# An antibody Fv against a bacterial carrier domain, mutation by mutation

A methionine sat on a helix in the middle of the site, with leucines and a valine nearby and a run of acidic side chains just beyond. This surface belonged to the target, a bacterial carrier domain-containing protein, and the binder was an antibody Fv. Every structure and outcome here reflects how a prediction model saw the interface, and none was measured in a laboratory.

Target sequence: MYQDKLRELLSKHGKLSVDAHGLETESDLYEAGLTSLTTVNLMLAIEDEFDVEFSDSMLSRKTFQSIGALCDALEELLD

Starting design: VH: EVQLVESGGGLVQPGGSLRLSCAASEFTFSRGIMSWVRQAPGKGLEWVSVILGDVFLAYADSVKGRFTISRDSSKNTLYLQMNSLRAEDTAVYYCARLERRTLRYYWGQGTLVTVSS VL: DIQMTQPPSPLFASVGDRVTITCRASQSITVFEAWYQQKPGKAPKLLIYKASNLDSGVPSRFSGSGSETEFTLTISSLQPDDFATYYCQQGNVAPGTFGQGTKVEIK

The two are predicted to dock like this:
């Protein structure tokens, strides 16, 4: 559902040190190489792909910490 | 329409510090991507720093370690703390906001920083 | 960072001319490209966003086109008010980066 597309966007925008398609759902994305700058780029890509806007409370490191956290945010936004 | 007003520019000696402010009258900064962009006399536009929320921030290599971007969402104010200033930092500094869904940039009028002996 | 490249300045033109300015991105930015007009002593003014959308209050003689890596600003009939410097800018990925500018000067 969301995971395949999120892994694609991470591969394109995250500049990770590892293959995003091989990351576990709860793996720490910042340990995998995500930075503040690439977080901004990833957020823009997710918002464009899913036609959503992250809320003010979602603009935190926790939201972008893992693929699972991003899925949770998307489930809330797409509800 | 969003209006952005920069302040805090002036003349400062090399090695000195300045703090720039950018206030918005009709917009909460927490919803947007805010940037500082500068323009040296007779030159083009150069991105300096970006902030999203309170914690996602980045800098151009030329200012990294010397400049700090921050915001105070309760005051709708963006800051740029500039330390260890150099002559090449002389520029008009613009506050800019990216509207996320339209990807439009909205600009303030700029504040001049002159770094000279 | 994504580099944006514009033609060398200045571009000489006369009132009434059709003026085109191209901008190339070093990698695809889909349609997240903008054009700004700047006059001496003034802040940049947004003209075009998302490659082809006219900002509110911008005269219809301005238009934009393109996608991916090649973008064009067109002024269909240059007016005296249009002598200025024009910047392209990508907003697809941070940092949002600018072309070096193209100054349109009277011939």
């Amino acid at each position: 559902m969301y995971q395949d597309k999120l892994r694609e966007l991470l591969s394109k925008h995250g500049k990770l040190s590892v293959d995003a398609h091989g990351l576990e759902t709860e793996s720490d994305l910042y340990e995998a190489g995500l930075t503040s700058l690439t977080t901004v780029n990833l957020m823009l890509a997710i918002e464009d792909e899913f036609d959503v806007e992250f809320s003010d409370s979602m603009l935190s490191r926790k939201t972008f910490q893992s693929i699972g956290a991003l899925c949770d945010a998307l489930e809330e936004l797409l509800d | 329409e969003v209006q952005l007003v920069e302040s805090g520019g002036g003349l400062v000696q090399p090695g000195g510090s300045l703090r720039l402010s950018c206030a918005a009258s009709e917009f909460t900064f927490s919803r947007g991507i805010m940037s500082w962009v500068r323009q040296a006399p007779g030159k083009g536009l150069e991105w300096v720093s970006v902030i999203l929320g309170d914690v996602f921030l980045a800098y151009a290599d030329s200012v990294k370690g010397r400049f700090t971007i921050s915001r105070d969402s309760s005051k709708n104010t963006l800051y740029l703390q500039m330390n260890s200033l150099r002559a090449e930092d002389t520029a008009v500094y613009y506050c800019a906001r990216l509207e996320r869904r339209t990807l439009r940039y909205y600009w303030g009028q700029g504040t001049l920083v002159t770094v000279s002996s | 960072d994504i580099q944006m490249t514009q033609p060398p300045s200045p571009l000489f033109a006369s009132v009434g001319d059709r003026v085109t300015i191209t901008c190339r991105a070093s990698q695809s930015i889909t349609v997240f490209e903008a054009w700004y007009q700047q006059k001496p002593g003034k802040a940049p003014k947004l003209l075009i966003y998302k490659a082809s959308n006219l900002d509110s209050g911008v005269p219809s003689r301005f238009s934009g086109s393109g996608s991916e890596t090649e973008f064009t600003l067109t002024i269909s009939s240059l007016q005296p008010d249009d002598f200025a410097t024009y910047y392209c800018q990508q907003g697809n990925v941070a940092p949002g980066t600018f072309g070096q500018g193209t100054k349109v000067e009277i011939k």

Numbering is sequential along each chain rather than by an antibody scheme. Binder residues are marked VH or VL, and all others are the target's.

## VH p.Arg100Leu

Leucine at this CDR-H3 position was predicted to weaken binding greatly. The arginine had lain against the target's Met43, Leu44 and Glu53, formed a salt bridge with Glu47 and hydrogen-bonded to the Phe54 backbone. Leucine only grazed Leu44 and Glu47, presumably lacking the reach and the polar tip. VH Arg101 also lost Asp51, and VL Val93 lost Asn41. The starting design was kept.

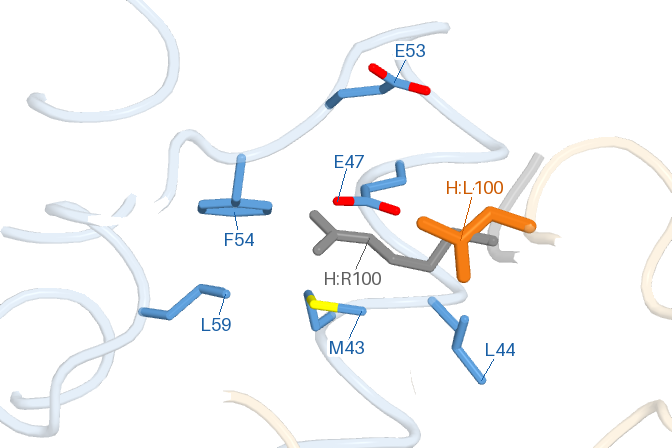
VH p.Arg100Leu beside Met43, Leu44, Glu47, Glu53 and Phe54, with the old side chain gray, the new one orange and target residues blue. The close-ups each come from a single predicted structure, whose polar contacts are dashed; the description keeps to bonds found in a majority of the models.

## VH p.Gly53Ser + p.Phe56Asp + p.Ala58Arg

This CDR-H2 mutant underperformed the starting design in silico by a wide margin. VH Phe56 had nestled among Ser36, Thr39, Leu59, Ser60, Arg61 and Phe64, while VH Ala58 touched Leu37 and VH Gly53 skimmed Leu59. The mutant could not be placed reliably, leaving no new contacts to interpret. Putting charges against partly nonpolar surface was a plausible cause.

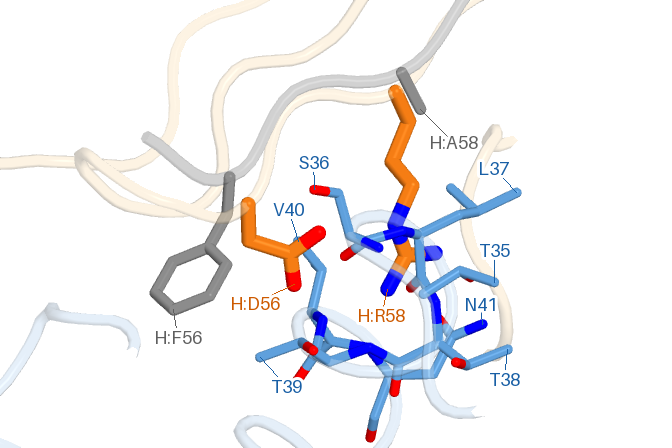
VH p.Phe56Asp + p.Ala58Arg, superposed on the earlier design's pose near Ser36, Leu37, Thr39 and Val40.

## VH p.Ile33Thr + p.Phe56Gly + p.Ala58Ser

Predicted affinity decreased sharply with these mutations. In CDR-H1, VH Thr33 gave up the isoleucine's packing against Met43 and Leu44. VH Gly56 merely brushed Ser36 and Val40, as VH Ser58 did Leu37, and VL Val93 and VL Pro95 lost their packing too. New contacts from nearby VH residues to Asp56 and Leu59 apparently could not repay the loss of so much hydrophobic bulk.

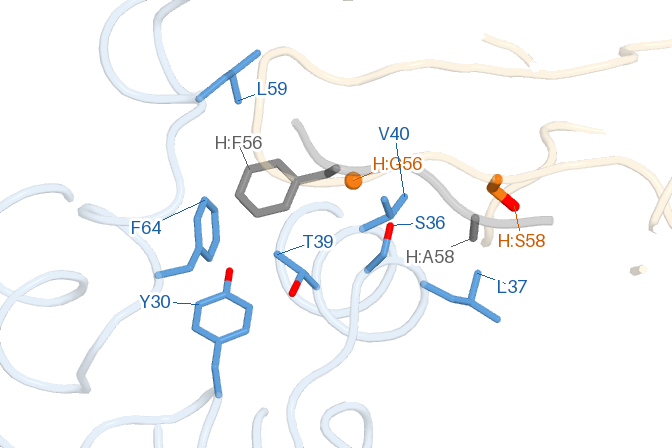
VH p.Phe56Gly + p.Ala58Ser with Ser36, Leu37, Val40, Leu59 and Phe64.

## VH p.Phe56Gln

On its own, this mutation was predicted to weaken binding, so the starting design stood. Glutamine made no lasting contact where the ring had spanned Ser36, Thr39 and the stretch from Leu59 to Phe64. That isolated the phenylalanine's contribution and suggested that a flexible amide was a poor substitute for a flat, nonpolar face.

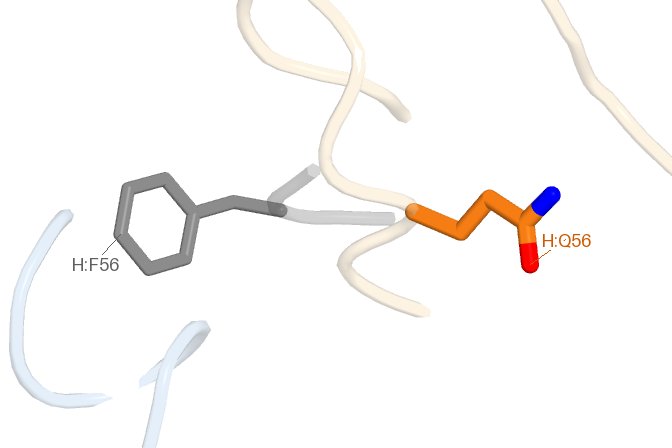
VH p.Phe56Gln, with the old binder superposed on the new pose and no target residue close enough to draw.

## VH p.Gly53Ser + VL p.Pro95Leu

Predicted affinity stayed about level, and the pair was not kept. VH Ser53 skimmed Leu59 just as glycine had, while VL Leu95 in CDR-L3 lost the proline's contact with Leu37. Elsewhere VH Leu98 gained packing against Leu44 and VH Ser30 lost its hydrogen bond to Asp56, so small gains and losses may have cancelled.

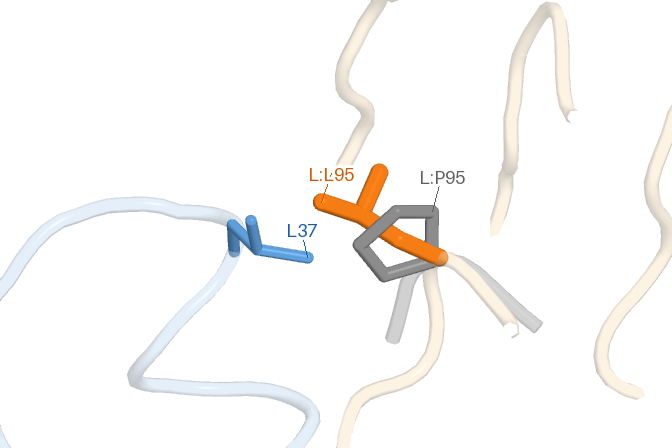
VL p.Pro95Leu beside Leu37.

## VH p.Val55Glu

Glutamate here outperformed the starting valine in silico, making this the best design so far. The valine had only brushed Ser36 and the loop from Leu59 to Arg61. Glutamate rested against Ser60 and hydrogen-bonded to the Arg61 backbone. The benefit probably came from a longer side chain carrying an acceptor from CDR-H2 to the main chain, since no salt bridge to that arginine appeared.

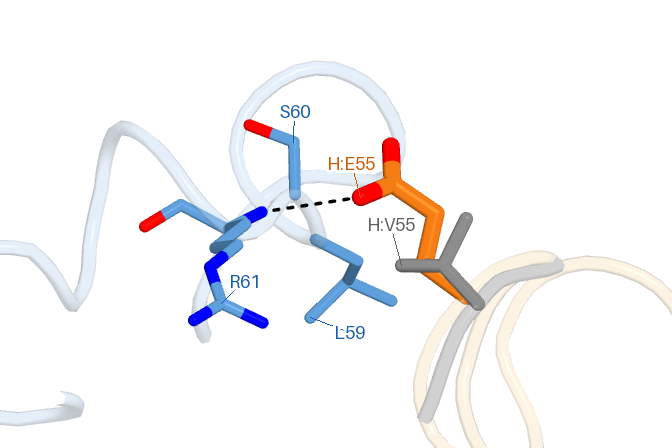
VH p.Val55Glu beside Leu59, Ser60 and Arg61.

## VH p.Asp54Glu + VL p.Ala94Phe

This mutant roughly matched the best design so far in silico and was set aside. Neither acid at VH position 54 held a contact. VL Phe94 kept the alanine's packing against Leu37 and its backbone hydrogen bond to Asn41, and also reached Val40 and Leu44. The contacts did not explain why that extra coverage brought no net gain.

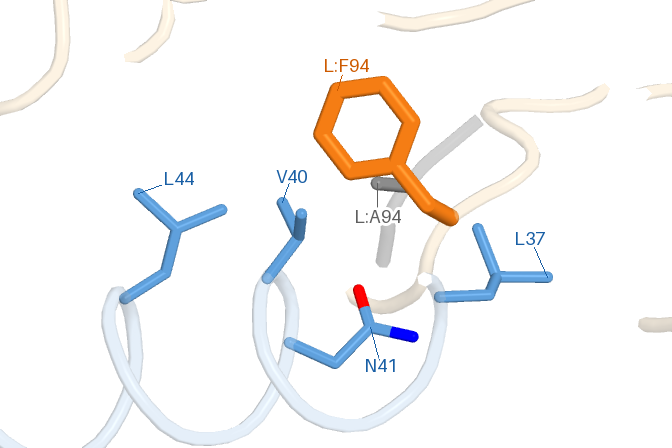
VL p.Ala94Phe with Leu37, Val40, Asn41 and Leu44.

## VH p.Phe56Pro + VL p.Val93Ile

Together these were predicted to weaken binding severely. VL Ile93 touched Asn41 as valine had, but VH Pro56 retained none of the ring's contacts, and the Fv shifted on the target. VH Glu55 lost Ser60 and Arg61, and VH Arg100 stopped packing against Glu53, although VH Leu57 picked up Val40. Proline, which is short and constrains the backbone, was the likelier cause.

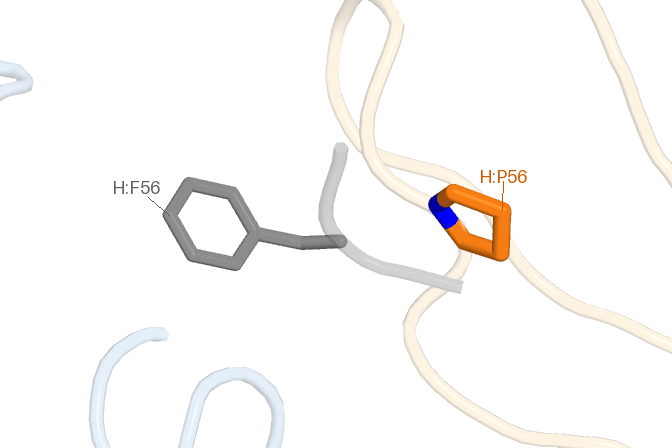
VH p.Phe56Pro, with the old binder overlaid on the new pose and no target residue within drawing range.

## VH p.Leu52Phe

Enlarging this CDR-H2 side chain decreased predicted affinity. Phenylalanine met the same Val40, Met43 and Leu59 as leucine, but VH Phe56 lost its contact with Phe64. The bulkier residue seemed to disturb its neighbour's fit without finding a new partner, and leucine stayed.

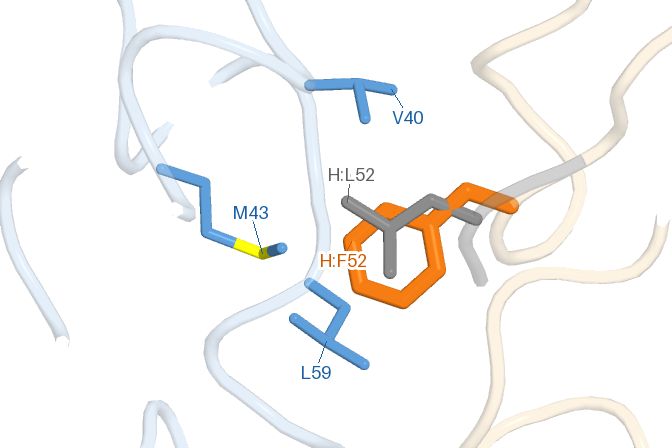
VH p.Leu52Phe with Val40, Met43 and Leu59.

## VH p.Ser30Thr + p.Leu103Ile + VL p.Pro95Phe

Binding was predicted to be essentially unchanged, and none of these was carried forward. VH Ser30 no longer had a stable partner, and threonine found none. VH Ile103 covered Leu44 as leucine had. VL Phe95 lost the proline's contact with Leu37, perhaps offset by a new salt bridge between VL Lys50 and Asp48.

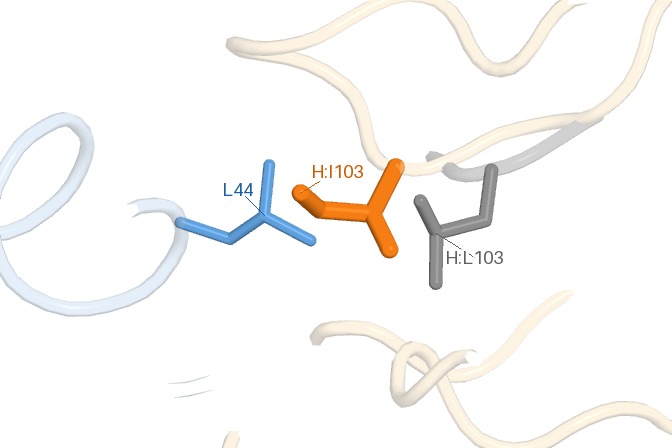
VH p.Leu103Ile beside Leu44.

## VH p.Gly53Thr + p.Phe56Leu + VL p.Ala94His

The combination underperformed the best design so far in silico. VH Thr53 settled against Leu59, and VL His94 added packing against Val40 and Asn41. VH Leu56, however, kept only Thr39 of the ring's partners, while VH Glu55 lost Ser60 and VH Arg101 lost its salt bridge to Asp51. Hydrophobicity alone may have been insufficient at VH position 56, though that mutation was not isolated.

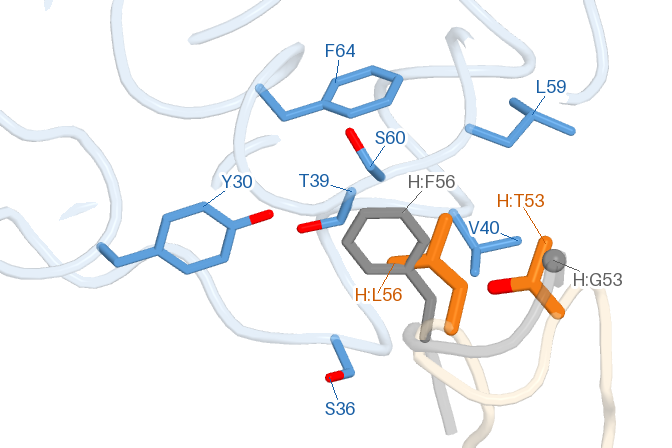
VH p.Gly53Thr + p.Phe56Leu with Ser36, Thr39, Leu59, Ser60 and Phe64.

## VL p.Asp55Glu + p.Asn92Tyr + p.Ala94Phe

Predicted affinity increased, and all three mutations joined the best design so far. VL Phe94 again extended the alanine's packing from Leu37 to Val40 and Leu44, keeping its backbone bond to Asn41. VL Tyr92 lightly touched His13, where asparagine had found no partner, and VL position 55 in CDR-L2 made no stable contact either way. Because the same phenylalanine had brought no gain alongside VH p.Asp54Glu, the improvement could be credited only to the set.

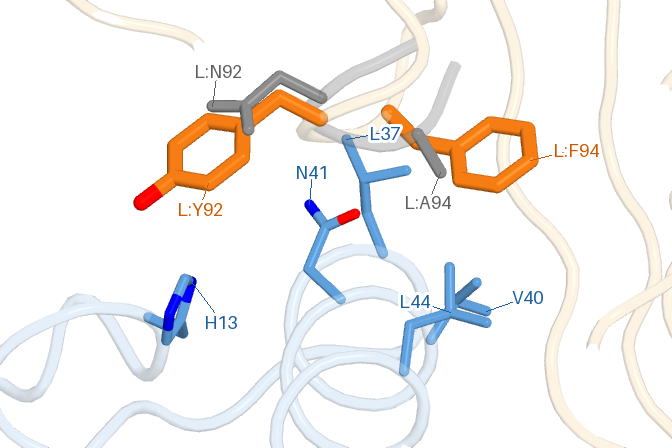
VL p.Asn92Tyr + p.Ala94Phe with His13, Leu37, Val40, Asn41 and Leu44.

## VH p.Arg100Tyr + VL p.Phe32Ser

A large decrease in predicted affinity ruled this pair out. VH Tyr100 lay against Leu44 and Glu47 and hydrogen-bonded to the Glu47 backbone, but the arginine's salt bridges, by now to both Glu47 and Glu53, vanished along with its bond to Phe54. VH Arg31 traded Asp56 and Leu59 for packing against Glu53, and VL Ser32 in CDR-L1 lost a faint contact with Asp48. As with leucine, a neutral residue at VH position 100 seemed ill suited to this acidic patch.

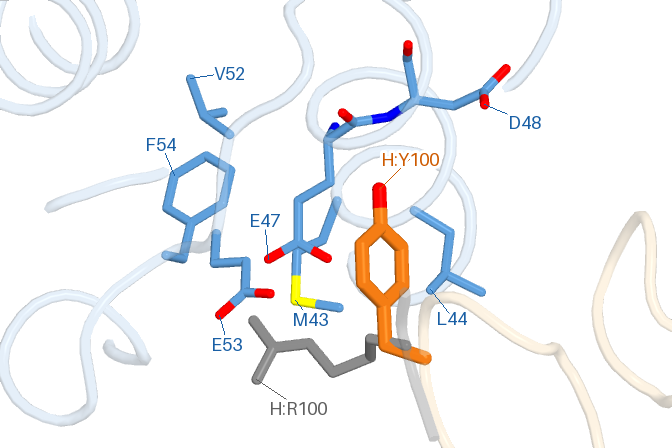
VH p.Arg100Tyr with Met43, Leu44, Glu47, Glu53 and Phe54.

## VH p.Leu103Arg + VL p.Asn53Thr

These mutations were predicted to strengthen binding, and both were kept. VH Leu103 in CDR-H3 had by then only a glancing contact with Leu44. Arginine packed against that leucine and formed a salt bridge with Asp48, one helical turn along, a natural use of its aliphatic stem and charged tip. VL position 53 had no stable contact before or after, so the arginine was the probable contributor, although it was never tested alone.

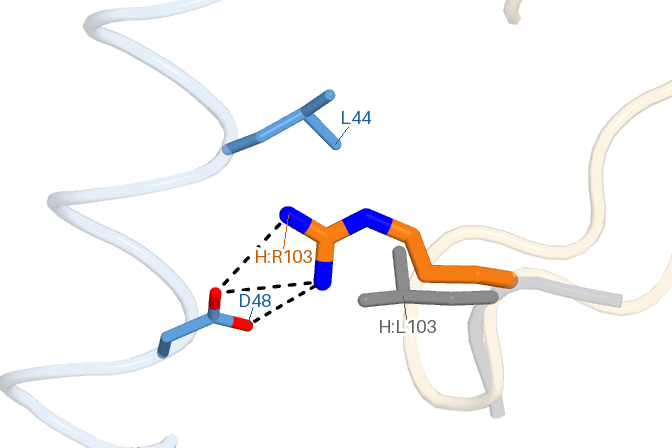
VH p.Leu103Arg beside Leu44 and Asp48.

## VH p.Arg31Ile + p.Phe56Tyr + p.Leu57Asn

This mutant underperformed in silico and was dropped. VH Ile31 in CDR-H1 only grazed Asp56, giving up the arginine's hydrogen bonds to the Asp56 and Leu59 backbones. VH Tyr56 gained hydrogen bonds to Tyr30 and the Ser60 and Arg61 backbones but stopped packing against Arg61 and Phe64. VH Asn57 brushed Ser36 as leucine had. The losses at either VH position 31 or 56 could have outweighed the new bonds.

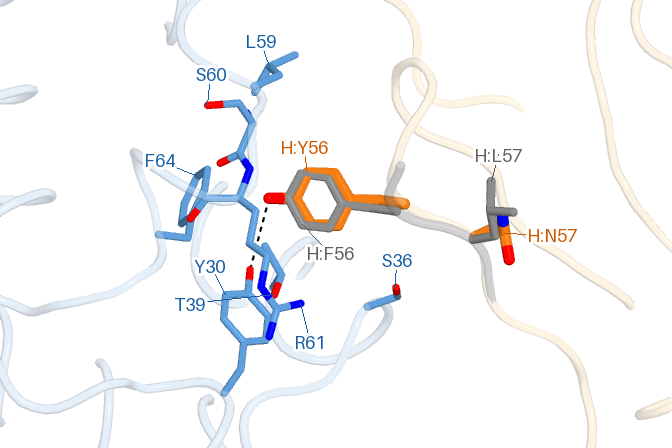
VH p.Phe56Tyr + p.Leu57Asn with Tyr30, Ser36, Thr39, Ser60, Arg61 and Phe64.

## The resulting design

The best design overall carried VH p.Val55Glu + p.Leu103Arg and VL p.Asn53Thr + p.Asp55Glu + p.Asn92Tyr + p.Ala94Phe. It far outperformed the starting design in silico, and its interface was predicted with confidence.

Final design: VH: EVQLVESGGGLVQPGGSLRLSCAASEFTFSRGIMSWVRQAPGKGLEWVSVILGDEFLAYADSVKGRFTISRDSSKNTLYLQMNSLRAEDTAVYYCARLERRTRRYYWGQGTLVTVSS VL: DIQMTQPPSPLFASVGDRVTITCRASQSITVFEAWYQQKPGKAPKLLIYKASTLESGVPSRFSGSGSETEFTLTISSLQPDDFATYYCQQGYVFPGTFGQGTKVEIK

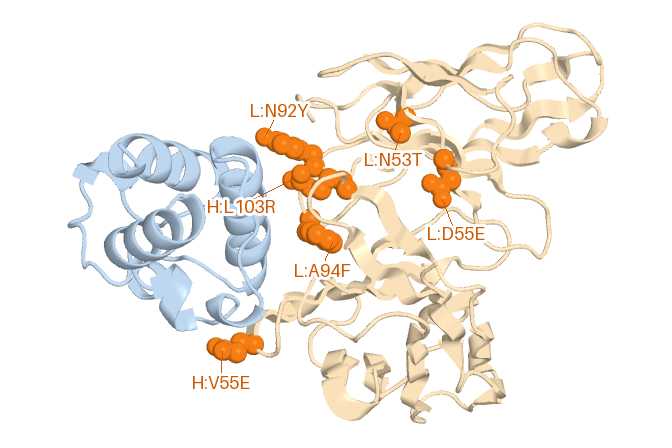
The whole final complex, with the target pale blue, the binder pale orange and side chains that differ from the start as orange spheres.

## What this target wanted from a binder

The predictions favored a nonpolar centre with polar anchors around it. VH Ile33, VH Trp47, VH Leu52, VH Ala58 and VL Phe94 covered the helical face formed by Leu37, Val40, Met43 and Leu44. Beside them, VH Phe56 fitted among Ser36, Thr39, Ser60, Arg61 and Phe64, and every mutant that replaced it fared worse, though only glutamine was tried alone.

Along the acidic edge, the models favored arginines: VH Arg100 for Glu47 and Glu53, VH Arg101 for Asp51 and probably VH Arg103 for Asp48. Accessible target backbone suited long polar side chains, with VH Glu55 reaching Arg61 and VH Arg31 reaching Asp56 and Leu59. VH position 54 and VL position 95 appeared more tolerant.

On these predictions, the changes to avoid were a neutral residue at VH position 100, a ring in place of VH Leu52, and giving up the phenylalanine at VH position 56.